# Side-chain requirements of a minibinder against a lytic transglycosylase domain

The site poses a problem of mixed chemistry: aliphatic and aromatic side chains lie among charged residues and polar loops, so a binder must cover nonpolar surface without stranding hydrogen-bonding groups. The target is a lytic transglycosylase domain-containing protein from the Terrabacteria group, and the binder has 94 residues. All structures and binding changes here are computed predictions, not observations.

Target sequence: MIVPPTSDVLLGYYRESQQSSGVQWQYLAAINLIETNMGRIQGLSSAGAQGPMQFMPATWASYGRGDVNNPRDAILAAGRYLHAHGGPQNMTRAIYAYNPSWLYVRAVQLYAKQMFDDPHAFLGYYNWQVYVQTTKGEVLLPEGFTG

Starting binder sequence: MHIFVEIDDGKVTVTVKGLSPELFRKLREVVFRNLRKLGVDPDNPEVRPVPPSRLPRVKREWERDLERIGLRDPMVHLLVDEEGRVEDVLIVAH

The two are predicted to dock like this:
Amino acid sequence: MIVPPTSDVLLGYYRESQQSSGVQWQYLAAINLIETNMGRIQGLSSAGAQGPMQFMPATWASYGRGDVNNPRDAILAAGRYLHAHGGPQNMTRAIYAYNPSWLYVRAVQLYAKQMFDDPHAFLGYYNWQVYVQTTKGEVLLPEGFTG
Amino acid sequence: MHIFVEIDDGKVTVTVKGLSPELFRKLREVVFRNLRKLGVDPDNPEVRPVPPSRLPRVKREWERDLERIGLRDPMVHLLVDEEGRVEDVLIVAH
Repeated sequence: MIVPPTSDVLLGYYRESQQSSGVQWQYLAAINLIETNMGRIQGLSSAGAQGPMQFMPATWASYGRGDVNNPRDAILAAGRYLHAHGGPQNMTRAIYAYNPSWLYVRAVQLYAKQMFDDPHAFLGYYNWQVYVQTTKGEVLLPEGFTG
Repeated sequence: MHIFVEIDDGKVTVTVKGLSPELFRKLREVVFRNLRKLGVDPDNPEVRPVPPSRLPRVKREWERDLERIGLRDPMVHLLVDEEGRVEDVLIVAH
């Protein structure tokens, strides 16, 4: 794993993508979380998907600008992709185009809903992997034992 | 890689592309072992609710089990209803 952009920097990228595509930033953050833990996971997937937003090469050729491994470029491309496939008016259709599984759509929508409903949810999701990574192998987890 | 674990009236369906039969068999064993911790029993069509405090522990145990069978950087996303019953599980690995 690598160190991702700070949460403020990532939020800036999601908001920039929302500005240009109309796709709400909460959906972009949800996809980033689901696919690569907000860019903490590096390298090609076994299926050849690339970068923090997991673009297949043909999709990147159509919607990508710049470097698929650059978080900002990838998040902007995801906004363009989702817009082209029905976002923001039909996010269900747009997310299904990203990954054609109703379970995937539900997962993205559930994470996004939490971020719509709770102003602290994004930071909660951003920080969870940091706690796990830094305390790997410890007996106590902060959320479960510090109460 | 996306692994879709769908639970419908106690029936479990595991969908994934591009795994060898041997790795798929190991994956199924990991999936069913961890689903039992979440109230899913193949001999009982009714999914039992589990306390929310169990969810983070089972998620970590599931991720460790997936690493042990050779999946890289697995993440387990649990989709749970308001009563504590698991509905679906999305697994992302690389």

Each variant is compared with the reference, the best design up to that point. Mutations always refer to the binder.

## The sheet face and second helix

Introducing p.His77Ile and p.Val92Ser gives a large decline in predicted binding. In the reference, His77 on the third strand packs against target Ile34 and Tyr111 and hydrogen-bonds to the latter, while Val92 on the fourth touches target Glu35. Isoleucine cannot form that bond and serine offers less packing surface. The variant has no reliable docked structure, so these explanations remain inferences.

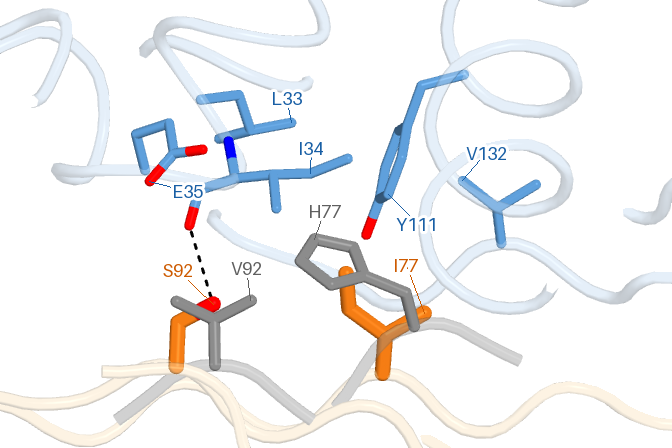
Mutations p.His77Ile and p.Val92Ser near target Ile34, Glu35 and Tyr111, with old side chains gray, new ones orange and target residues blue. Dashes in these pictures mark polar contacts in a single prediction; some don't hold up in repeat predictions, and the text doesn't count them.

The p.Phe4Asn and p.Lys59Arg substitutions enhance predicted affinity. On the first strand, Asn4 replaces packing against target Ser101 with a hydrogen bond and still touches Leu103. On the second helix, Arg59 packs against target Trp128, which lysine only grazed; a flat guanidinium group is a good partner for an indole ring. The binder also shifts, bringing its Met75 and His77 onto Trp128 and taking Met75 off target Thr36. Either mutation may be responsible, and both enter the reference.

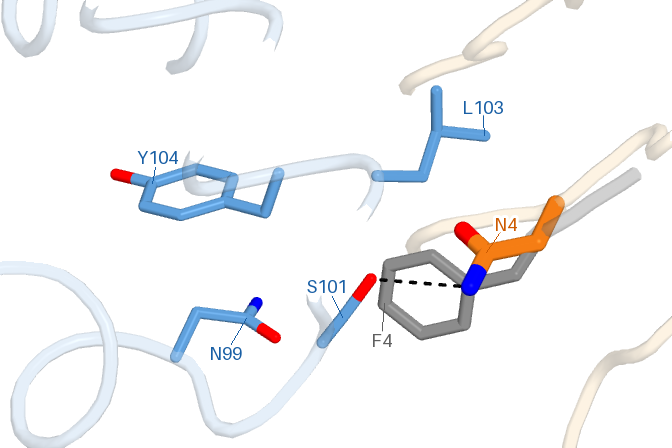
Mutation p.Phe4Asn beside target Asn99, Ser101, Leu103 and Tyr104.

For p.His2Ile with p.Ser53Trp, the predicted verdict is much weaker binding. His2 on the first strand hydrogen-bonds to target Glu35 and Asn99 and packs against Tyr104, whereas isoleucine merely brushes Asn99 and Tyr104. Helical position 53 makes no lasting contact with either side chain, so the lost polar bonds are the likelier cause.

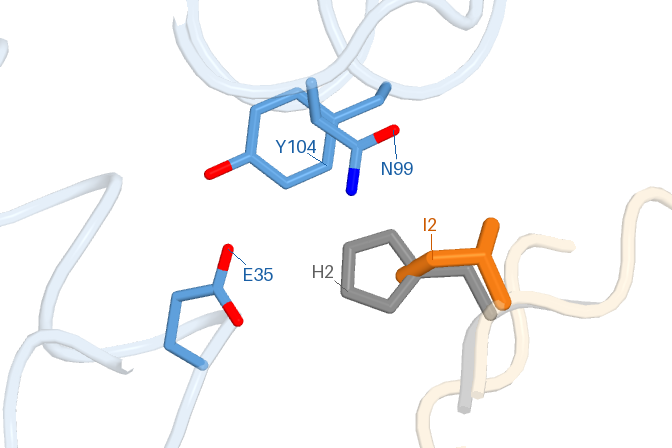
Mutation p.His2Ile beside target Glu35, Asn99 and Tyr104.

## The C-terminus and loop contacts

Introducing p.Asp88Glu and p.His94Ser produces a steep fall in modelled binding. On the fourth strand, Glu88 preserves the salt bridge to target Arg106 and the packing on Leu103. Terminal His94 had hydrogen-bonded to the backbones of target Glu35 and Ser46 and packed against Ile41 and Ser45; serine only skims Ile41 and Ser46. Binder Arg72 also loses its bonds to the target backbone, and Leu79 leaves Arg106. The contacts suggest that serine is too small to anchor this end.

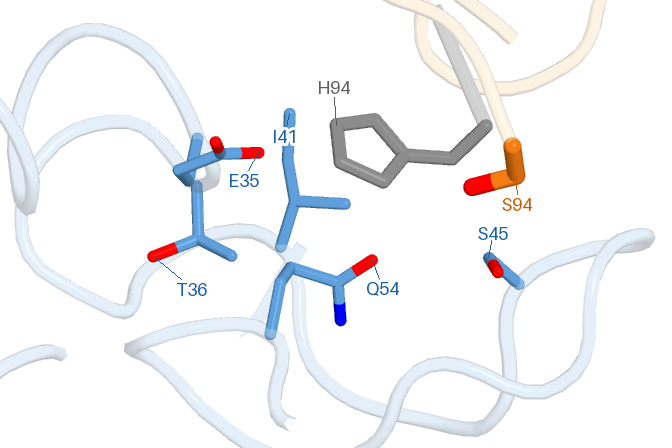
Mutation p.His94Ser near target Glu35, Ile41 and Ser45.

The p.Arg59Phe and p.Arg72Phe pair reduces predicted affinity. Phe59 contacts target Leu141 instead of Trp128, and Phe72, in a loop, replaces none of arginine's hydrogen bonds to the backbone of target Gln42 and Leu44. As the binder moves, its His77 leaves Trp128 and its His94 loses the bond to Ser46. Aromatic bulk apparently does not compensate for the lost arginines.

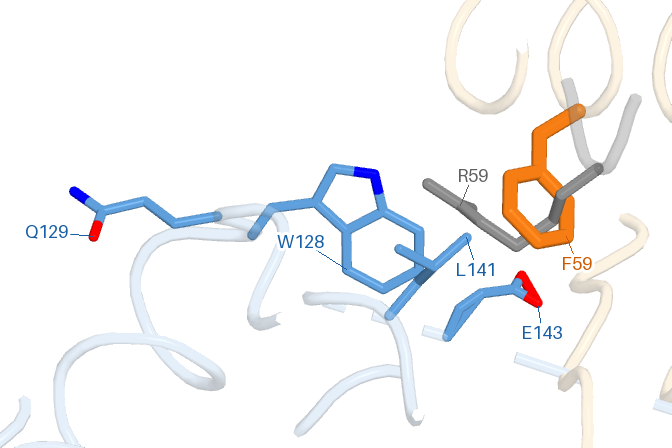
Mutation p.Arg59Phe near target Trp128, Gln129 and Leu141.

## The strands facing the target helices

With p.Asp81Glu and p.Leu90Met, the computed verdict is weaker binding. Loop position 81 exchanges a marginal contact with target Thr135 for one with Thr134. On the fourth strand, Met90 keeps leucine's contacts with target Leu103 and Tyr104 and adds Ile34 and Ala107. The contacts do not explain the decline, although ordering a flexible methionine may carry a cost.

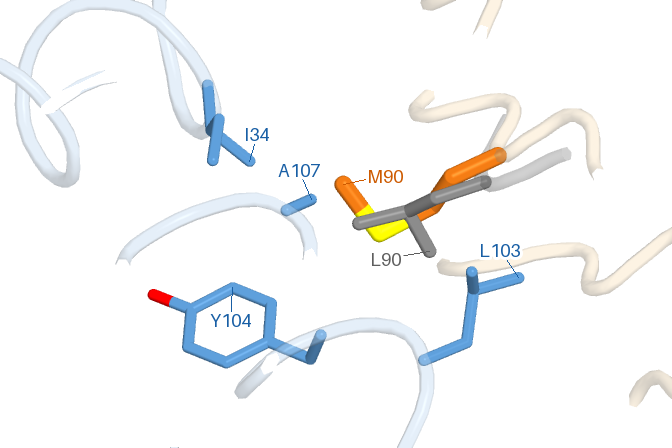
Mutation p.Leu90Met among target Ile34, Leu103, Tyr104 and Ala107.

Introducing p.Met75Arg and p.Leu79Phe, both on the third strand, sharply lowers predicted binding. Met75 packs against target Asn37, Ile41 and Trp128, but arginine makes only a hydrogen bond to Asn37. Phe79 stays on target Leu103 and Leu110, trading Arg106 for Ala107 and Gln133. Putting a charge in place of methionine's nonpolar packing is a plausible cause, though the mutations are not separated.

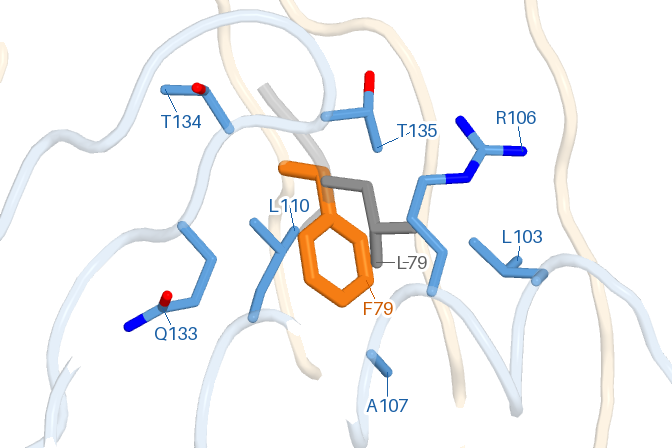
Mutation p.Leu79Phe among target Leu103, Arg106, Ala107, Leu110 and Gln133.

The p.Glu87Lys and p.Val92Tyr substitutions greatly reduce expected affinity, and the complex cannot be placed with confidence. Glu87 on the fourth strand forms a salt bridge with target Arg106, which lysine would turn into a repulsion. Tyrosine may also crowd target Glu35, where the compact Val92 sits.

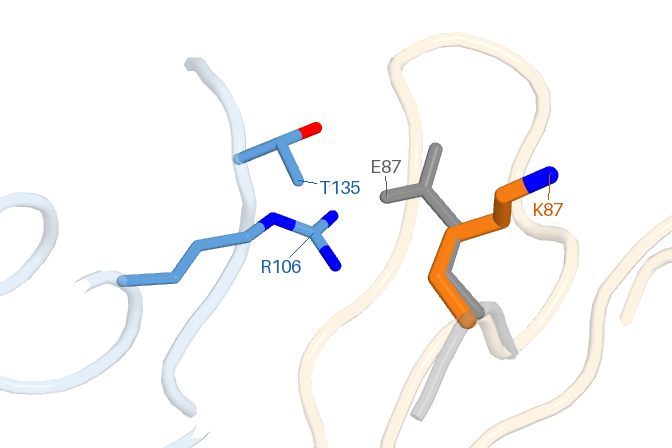
Mutation p.Glu87Lys near target Arg106 and Thr135, with the variant laid onto the reference pose.

For p.Val5Ser with p.Leu90Phe, the modelled verdict is far weaker binding, with no dependable arrangement of the partners. Val5 hardly reaches target Leu103, so serine may act by destabilizing the first strand. A rigid ring at position 90 may fit poorly where leucine meets target Leu103 and Tyr104.

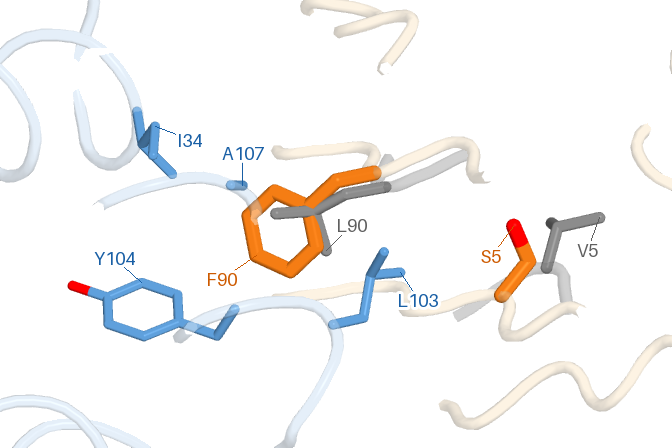
Mutations p.Leu90Phe and p.Val5Ser near target Ile34, Leu103, Tyr104 and Ala107.

Introducing p.Val76Tyr and p.Leu90Ile brings a large drop in predicted binding. Ile90 keeps target Leu103 but loses Tyr104, and Tyr76 on the third strand gives up valine's faint contact with target Trp128. Binder Met75 and His77 also leave Trp128, and His94 loses its bond to Ser46. Position 90 may need leucine's particular shape, although each replacement comes with another mutation.

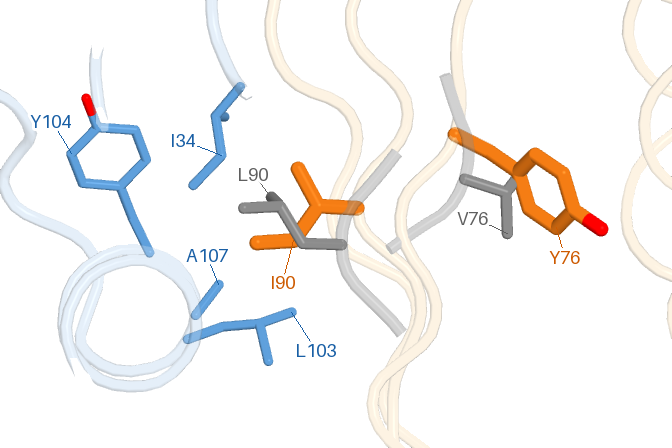
Mutations p.Leu90Ile and p.Val76Tyr near target Ile34, Leu103, Tyr104 and Ala107.

## The Trp128 region and the interface rim

The p.Arg59Pro and p.Leu78His pair strongly reduces computed affinity and leaves the binding mode uncertain. Proline removes the arginine that rests on target Trp128 and is likely to disrupt the helix. Leu78 on the third strand has no persistent target contact, so histidine there may disturb the binder's own packing.

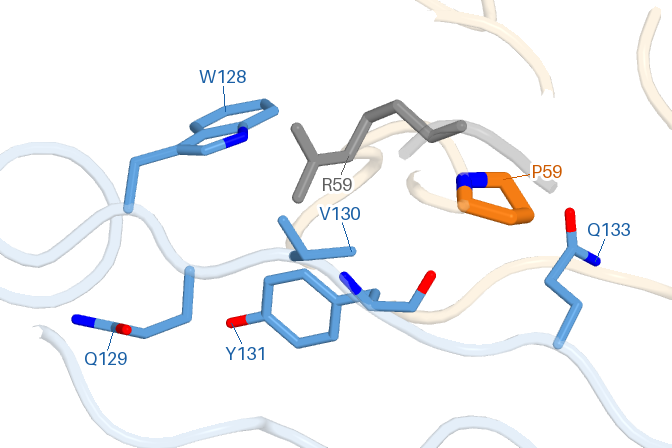
Mutation p.Arg59Pro near target Trp128, Gln129 and Val130.

With p.His77Lys and p.Glu82Leu, the predicted verdict is much weaker binding, and no credible complex emerges. Loop residue Glu82 only grazes target Thr135, whereas His77 packs against Ile34, Tyr111 and Trp128 and hydrogen-bonds to Tyr111. A flexible, charged lysine probably cannot reproduce the fit of that polar ring.

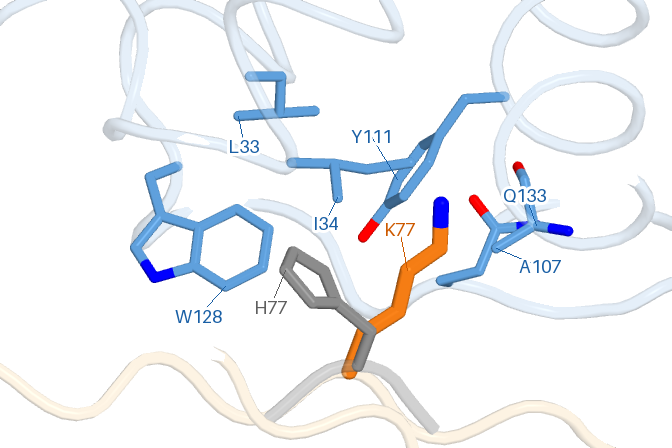
Mutation p.His77Lys among target Ile34, Tyr111 and Trp128, with the variant laid onto the reference pose.

Introducing p.His2Thr and p.His94Ser causes a large loss of modelled binding. Thr2 keeps the hydrogen bond to target Asn99 but loses Glu35 and Tyr104. Ser94 bonds to target Ser46 through the backbone but gives up Glu35, Ile41 and Ser45. Binder Met75 and His77 again lose Trp128, with Met75 moving onto Glu35 and Thr36. The short side chains seem unable to span what the histidines covered.

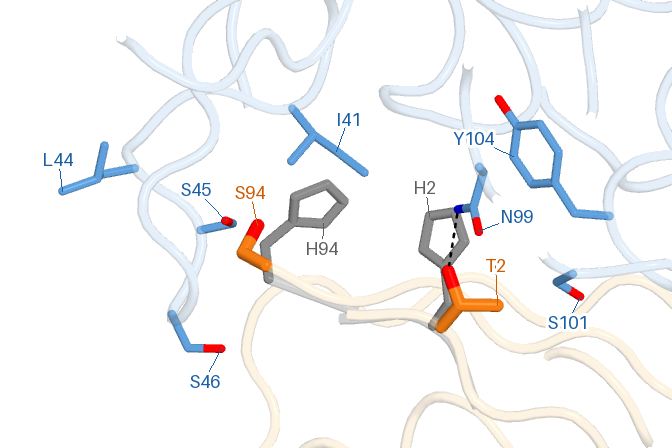
Mutations p.His94Ser and p.His2Thr near target Ile41, Ser45, Ser46, Asn99 and Tyr104.

The p.Val5Phe and p.Glu82Val substitutions greatly reduce predicted affinity. Phe5, like valine, scarcely touches target Leu103, while Val82 packs against Thr135 more fully than glutamate does. These contacts do not account for the result; phenylalanine may strain the binder's fold.

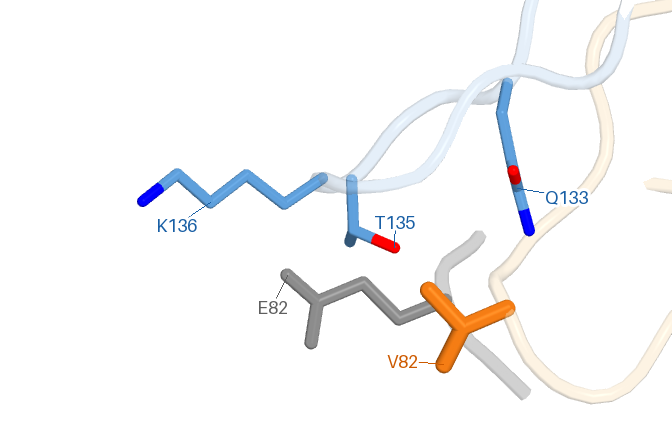
Mutation p.Glu82Val beside target Gln133, Thr135 and Lys136.

For p.Pro56Gln with p.Arg60Gln, both on the second helix, the computed verdict is stronger binding. Pro56 has no stable target contact, but Gln56 hydrogen-bonds to target Gln129 and packs against Val130 and Leu140. Gln60 drops arginine's marginal contact with target Glu143. The contacts point to position 56, where glutamine combines reach with a polar tip, though no variant isolates it. Both mutations are carried forward.

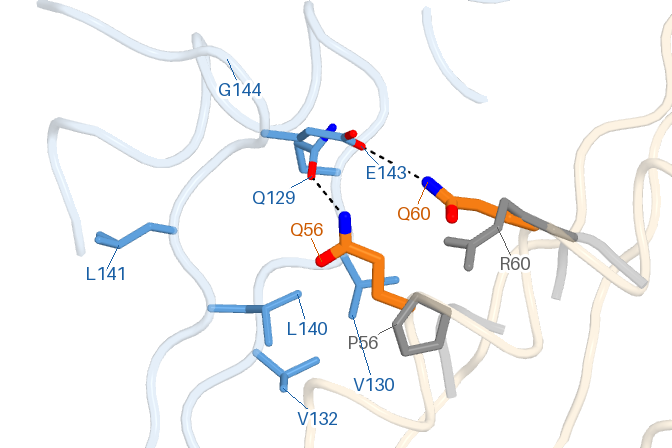
Mutations p.Pro56Gln and p.Arg60Gln near target Gln129, Val130, Leu140 and Glu143.

Introducing p.Glu82Leu and p.His94Phe gives an improvement in predicted binding. Leu82 retains the backbone hydrogen bond that this position now makes with target Thr135 and adds packing against it. Phe94 loses histidine's bond to the Glu35 backbone but keeps target Ile41 and gains Gln54, while binder Met75 leaves target Leu33. Given the serine variants, a ring at position 94 may matter more than its polarity. The result also suggests that p.His77Lys drove the earlier decline involving Leu82. Both mutations join the reference.

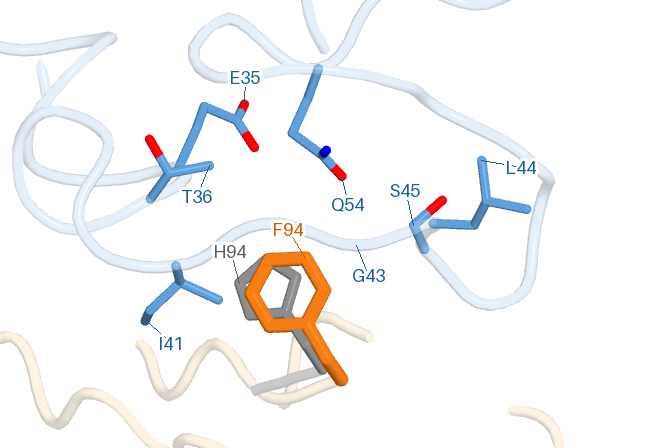
Mutation p.His94Phe near target Glu35, Ile41 and Gln54.

The p.Val76Phe and p.Val80Phe pair sharply reduces expected affinity and yields no trustworthy docking geometry. Both third-strand valines touch the target only lightly, Val76 at Trp128 and Val80 at Leu110 and Val132. The larger rings may distort the binder's core or its sheet.

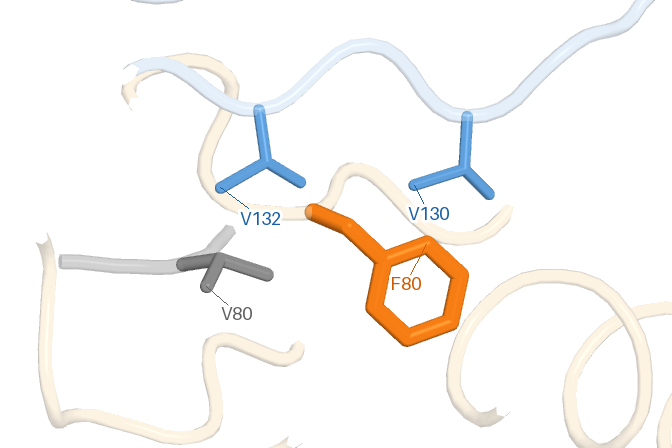
Mutation p.Val80Phe near target Val130 and Val132, with the variant laid onto the reference pose.

## The interface as a whole

The best design carries p.Phe4Asn, p.Pro56Gln, p.Lys59Arg, p.Arg60Gln, p.Glu82Leu and p.His94Phe. It is predicted to bind far better than the starting design, with a confidently modelled interface.

Final binder sequence: MHINVEIDDGKVTVTVKGLSPELFRKLREVVFRNLRKLGVDPDNPEVRPVPPSRLQRVRQEWERDLERIGLRDPMVHLLVDLEGRVEDVLIVAF

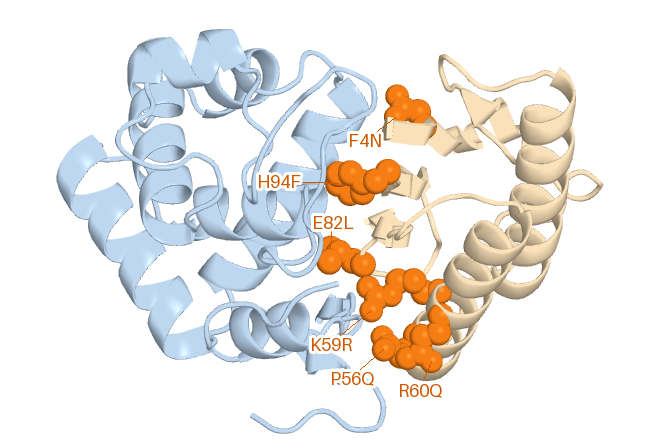
The final complex, with the target pale blue, the binder pale orange and side chains that differ from the start as orange spheres.

Because all mutations come in pairs, preferences at single positions are inferred. The predictions favor a sheet that presents leucines at binder positions 79 and 90 to the target helix around Leu103, with acidic residues near Arg106. They favor polar rings at positions 2 and 77, where histidines both pack and hydrogen-bond around target Asn99, Tyr104, Ile34 and Tyr111, and a small polar asparagine at position 4.

Target Trp128 is best covered by binder Met75, His77 and Arg59, with Gln56 bonding to the adjacent target backbone and packing on Val130. At the edges, the predictions favor Leu82 against target Thr135 and a ring at position 94 against Ile41. They disfavor shortening the terminal histidines to serine or threonine, placing positive charge at positions 75, 77 or 87, putting proline at position 59, and replacing the strand valines with serine or bulky aromatics.